# Nanobody side chains at the surface of a DUF1652 protein

A phenylalanine on one of the target's strands lay at the heart of this site, with the binder touching both its ring and its backbone. The target was a DUF1652 domain-containing protein from Pseudomonas, and the binder was a nanobody (VHH). All structures and outcomes here were computed predictions, untested by experiment.

Target sequence: MLPPGLSALELRSIVEQAFLPQKCVCTLTSDQSLCVKLLNLQTDEVELFKADIPLDRVTSARERARLVLELRGQQPTAARETQARAG

Starting nanobody: QVQLQESGGGLVQPGGSLRLSCAASGFTISSYAMSWVRQAPGEGREWVSSIVGSRGHAWYADSVKGRFTIARDNVKNTLYLLMDSLKSDDTAVYYCAKGTNDAYVPGYFYWGQGTQVTVSS

Predicted starting complex, target first:
């Protein structure tokens, strides 16, 4: 699963660096997929958590750049919470 | 249209258990980050737990870790919160919340009317 010659720690570091200046904590799970947390720089509260990221999404700089854009785009910019209609 | 209907709340004694349910319609729950949030009287909403990803990766606030379990039933399109070892501090209205996508992001876009949980002796 891991690219040849790359440790889990190195892969996590490369992924975390791709999100700079956002603070990112990357974890490799036992099923050989990644979890990514993007944290608030001041409070360390989680601003985004994505699970089940396949390793092929992070093997090249191009794929990492695409992942960063995807996750940043998943954060609502001006959305307000709405109450769903009770059935 | 998106609908979320919570149920299963009630009055319990400390140390008791409850199972909350959230029946969802208008979307497939496994395609979105799903969360439980709670609001105690006079307080803001507090995130409790989320389940994310196709395999259902569960994640919990420190205050409930080890006592609460989030689960989903993709066939019934229903989210659950199994609450054990309840304490008076758990008294709140509990809301089911649907995210906008498959990642957890604060600022929930859809949430139900809530179900009251009251823990008192």

Numbering runs sequentially along each chain, without an antibody scheme. At the start, the binder's CDR2 loop and W59 gathered around that phenylalanine, target F49. CDR3 followed the same strand and, with nearby framework residues, also met the target's C-terminal stretch. Each mutant was made from, and compared with, the best design so far, called the incumbent.

## 1. D102I

The CDR3 edit D102I was predicted to impair binding severely. The aspartate had formed a salt bridge with target K50 and a hydrogen bond with target Q74. An isoleucine side chain can do neither, which may explain why the mutant could not be placed reliably.

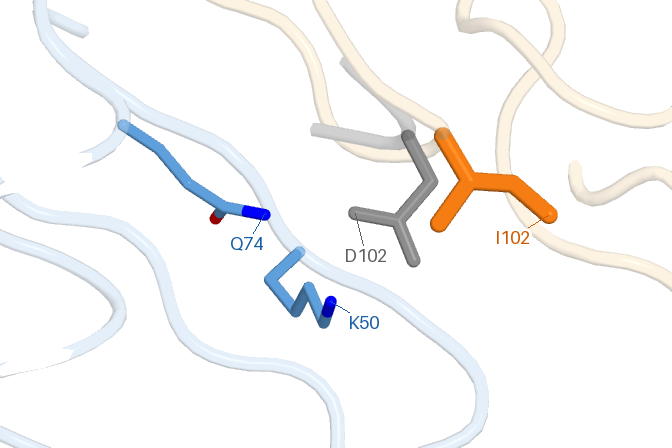
D102I laid onto the incumbent's pose, with the old side chain gray, the new one orange, and target K50 and Q74 blue. Only one of the repeated predictions is pictured each time, with dashes for its possible hydrogen bonds; some don't hold up in repeat predictions, and the text doesn't count them.

## 2. D102S

D102S came out behind the starting design in the prediction, and its pose was uncertain. Serine can form hydrogen bonds, but it is short and neutral. Polarity alone apparently could not replace the charge facing target K50.

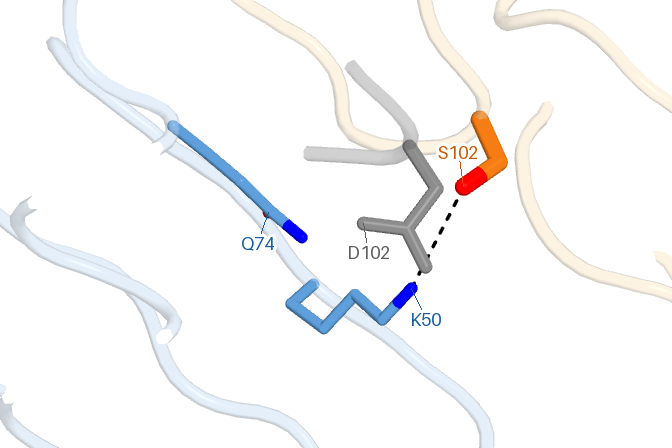
D102S beside target K50 and Q74.

## 3. F109L

With F109L, in CDR3, the design fell far behind in the prediction. Binder F109 had been hydrogen-bonded to target T82 through the backbone, and the mutant had no dependable pose. Leucine offers the same backbone groups, so these contacts did not explain the loss.

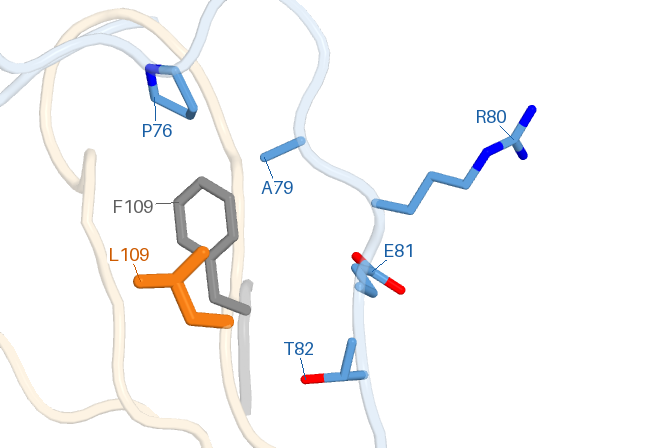
F109L overlaid on the incumbent's pose, with target P76, A79, R80, E81 and T82.

## 4. S54K

S54K, in CDR2, was predicted to impair binding. The serine had shared a backbone hydrogen bond with target D52. Lysine might seem a good neighbour for an aspartate, but no convincing pose emerged, perhaps because this part of the loop suited a compact residue.

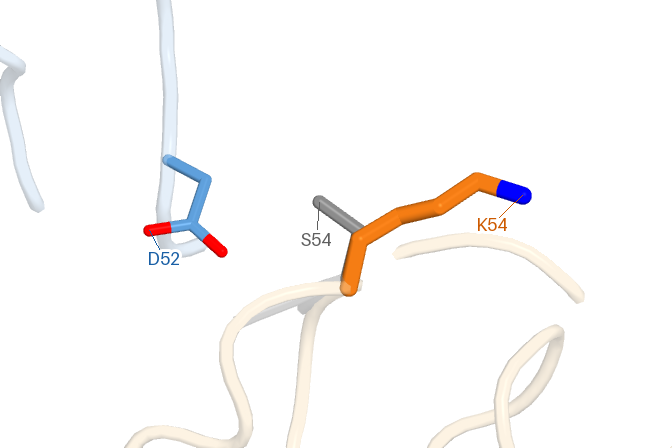
S54K near target D52, superimposed on the incumbent's pose.

## 5. D102G

D102G came out far behind in the prediction. Glycine removed the side chain that had reached target K50 and Q74, and the binder's placement became uncertain. Isoleucine, serine and glycine all lack a negative charge, making the lost salt bridge the likeliest shared cause. The starting design remained the incumbent.

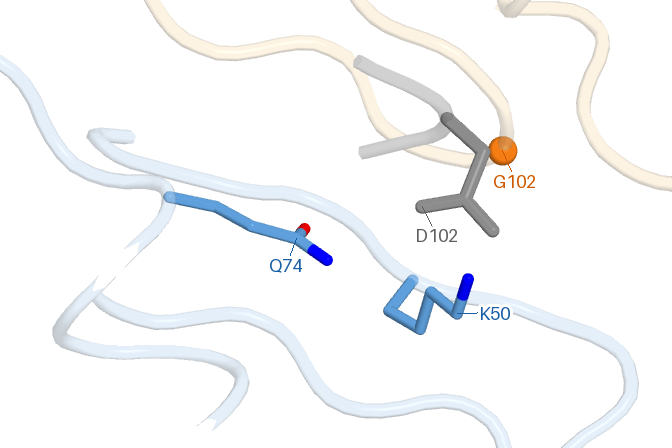
D102G with target K50 and Q74.

## 6. P106K

The CDR3 edit P106K was predicted to improve binding, and this mutant became the incumbent. Proline had simply rested against target E47. Lysine kept that packing and added a salt bridge to target E45 and a hydrogen bond between its own backbone and that of E47.

Both additions probably helped: lysine brought a positive charge to an acidic patch, and it has the backbone NH that proline lacks for pairing with a strand. Elsewhere, binder Y108 settled against target P76, while binder R45 lost its salt bridge to target E81.

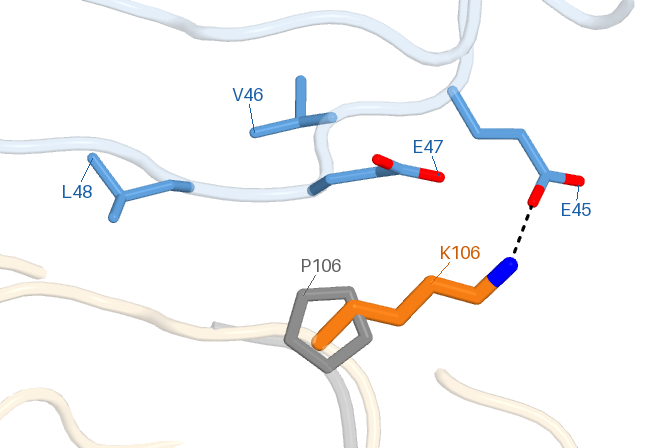
P106K alongside target E45, V46, E47 and L48.

## 7. A103Q

Added to the P106K incumbent, A103Q was predicted to impair binding greatly. This CDR3 alanine had sat against target K50. The mutant bound in a different pose, where glutamine found no lasting partner, suggesting that the original space was too tight for it.

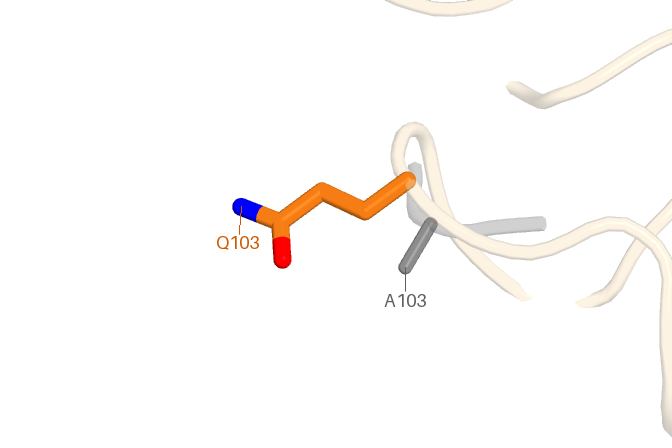
A103Q with the old binder laid onto the new pose and no target residue close enough to draw.

## 8. G53Y

G53Y, in CDR2, left the mutant far behind in the prediction. The glycine had only grazed target A51 and D52, and with tyrosine no trustworthy pose was found. The ring may have crowded the interface, or the loop may have needed a backbone shape that glycine adopts easily.

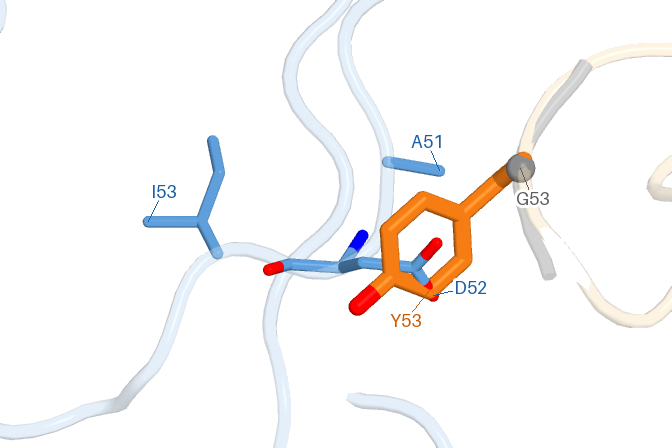
G53Y placed on the incumbent's pose, near target A51, D52 and I53.

## 9. H57Q

The CDR2 edit H57Q was predicted to impair binding sharply. Histidine had lain against target C35, F49 and A51, whereas the glutamine mutant could not be positioned with confidence. A flexible amide was probably a poor substitute for a flat ring on this largely nonpolar patch.

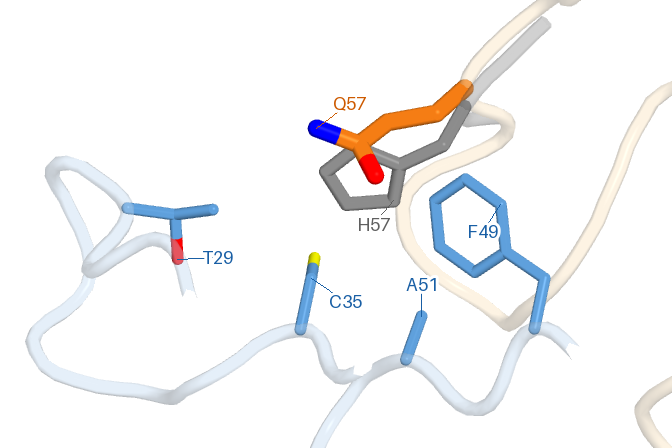
H57Q overlaid on the incumbent's pose, with target T29, C35, F49 and A51.

## 10. G53L

G53L came out far behind in the prediction. Glycine's light contact with target A51 and D52 gave way to an uncertain pose. Since both aliphatic and aromatic replacements fared badly, bulk or lost backbone freedom seemed a likelier cause than anything specific to a ring.

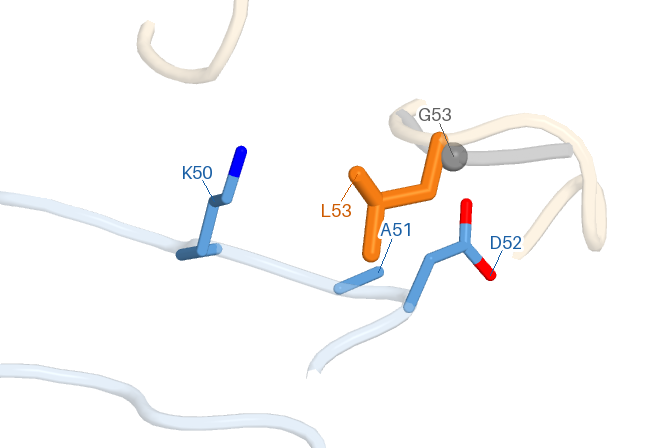
G53L superimposed on the incumbent's pose, beside target K50, A51 and D52.

## 11. W59M

The framework edit W59M was predicted to impair binding. Tryptophan had covered target V46 and F49, but the pose changed and methionine made no consistent contact. Although also hydrophobic, methionine presumably lacked the broad, rigid face needed to span that surface.

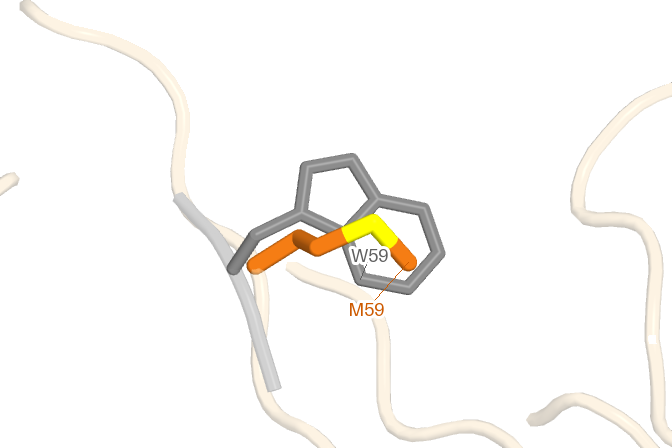
W59M with the old binder aligned to the new pose and no target residue within drawing range.

## 12. V105N

V105N, in CDR3, put the design far behind in the prediction. Valine had nestled among target L48, Q74 and P76. Asparagine held no stable contact in the altered pose, plausibly because its amide is costly to bury beside leucine and proline.

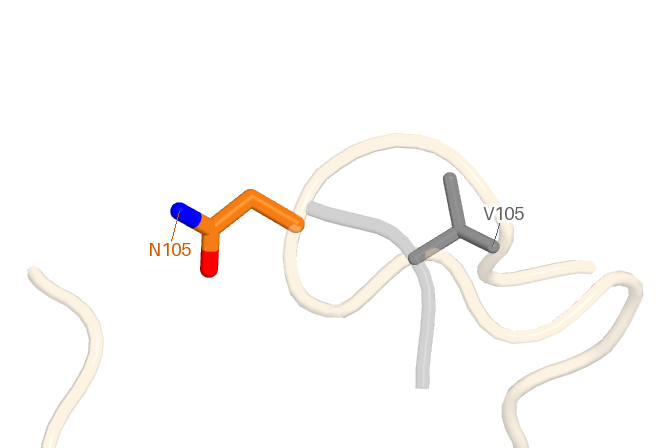
V105N with the old binder fitted onto the new pose, too far from any target residue for one to be drawn.

## 13. N101Y

N101Y, also in CDR3, was predicted to impair binding strongly. The asparagine had merely brushed target Q74, yet the mutant sat differently, with no persistent contact from the tyrosine. Losing so light a touch did not account for the result, though the larger side chain may have disturbed the loop.

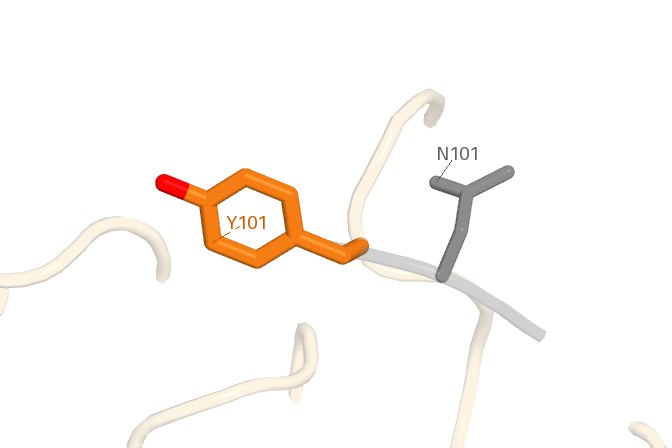
N101Y with the old binder overlaid on the new pose and no target residue near enough to show.

## 14. V52P

In the prediction, the CDR2 edit V52P came out behind. Valine had leaned on target F49, while proline failed to engage the target steadily in a changed pose. Its constrained backbone may have reshaped the start of the loop.

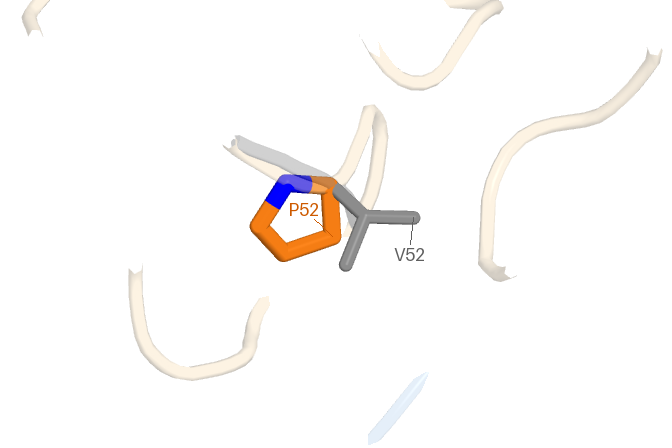
V52P with the old binder superimposed on the new pose and no target residue in range.

## 15. V105M

V105M was predicted to impair binding heavily. Valine's fit against target L48, Q74 and P76 was replaced by an unreliable pose, even though methionine is also nonpolar. Taken with V105N, this suggested that the position depended on valine's compact, branched shape.

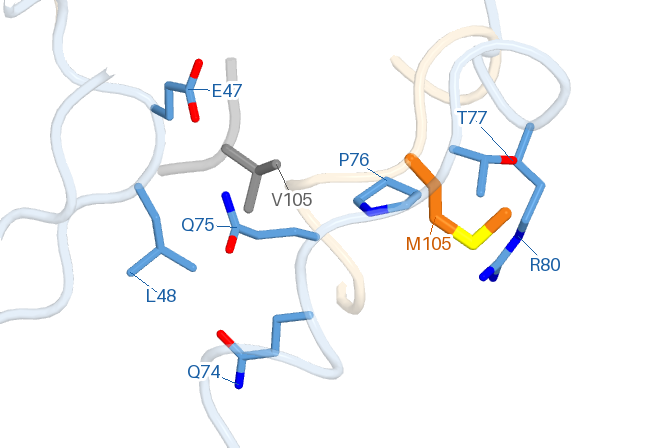
V105M laid onto the incumbent's pose, among target residues including L48, Q74, Q75 and P76.

## 16. R55E

The CDR2 charge reversal R55E came out ahead in the prediction and was kept. Arginine had hydrogen-bonded to target S30 and packed against target D31, forming a salt bridge with it. Glutamate had no regular target partner, but binder F109 gained a backbone-to-backbone hydrogen bond with target A84.

The local contacts did not explain the gain. Releasing the arginine may have let the binder settle better elsewhere, a reminder that a modelled salt bridge need not benefit the whole interface.

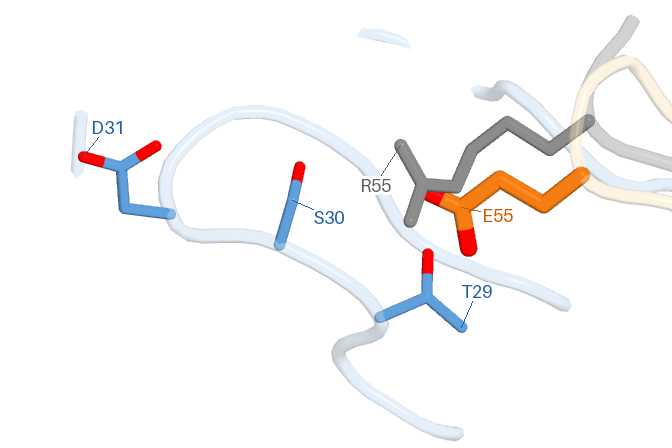
R55E with target T29, S30 and D31.

## The resulting design and its interface

The best design carried P106K and R55E. It came out far ahead of the start in the prediction, with an interface modelled at moderate confidence.

Final nanobody: QVQLQESGGGLVQPGGSLRLSCAASGFTISSYAMSWVRQAPGEGREWVSSIVGSEGHAWYADSVKGRFTIARDNVKNTLYLLMDSLKSDDTAVYYCAKGTNDAYVKGYFYWGQGTQVTVSS

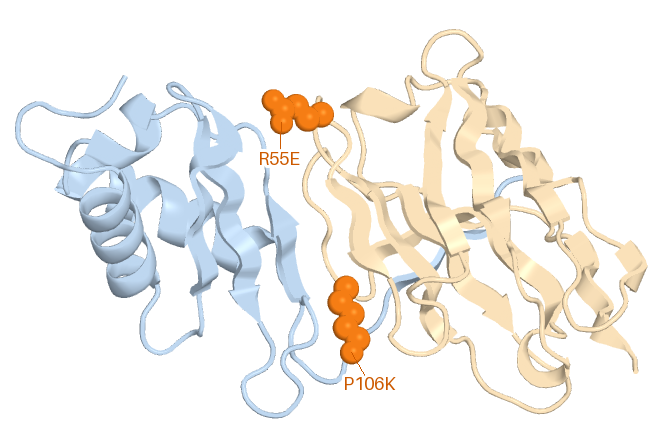
The whole final complex, with the target pale blue, the binder pale orange, and the side chains from P106K and R55E as orange spheres.

Around target F49, the predictions favored well-fitted packing from the binder: valine at 52, a histidine ring at 57 and a broad tryptophan at 59. In CDR3 they favored complementary charges, with binder D102 facing target K50 and binder K106 facing target E45. Between these, a small A103 suited target K50, and a branched V105 suited target L48 and Q74.

Backbone pairing also carried the modelled interface. Binder Y104 and K106 paired with target F49 and E47, while binder F109 and W111 paired with target A84 and A86, farther along the target than at the start.

The predictions also favored keeping binder G53, S54, N101 and F109, and preferred glutamate to arginine at 55 despite its lack of a steady contact. They argued against removing the charge at 102, adding bulk at 53, 54, 101 or 103, and placing proline at 52 or 106. They likewise disfavored a polar or longer side chain at 105 and flexible replacements for the rings at 57, 59 and 109.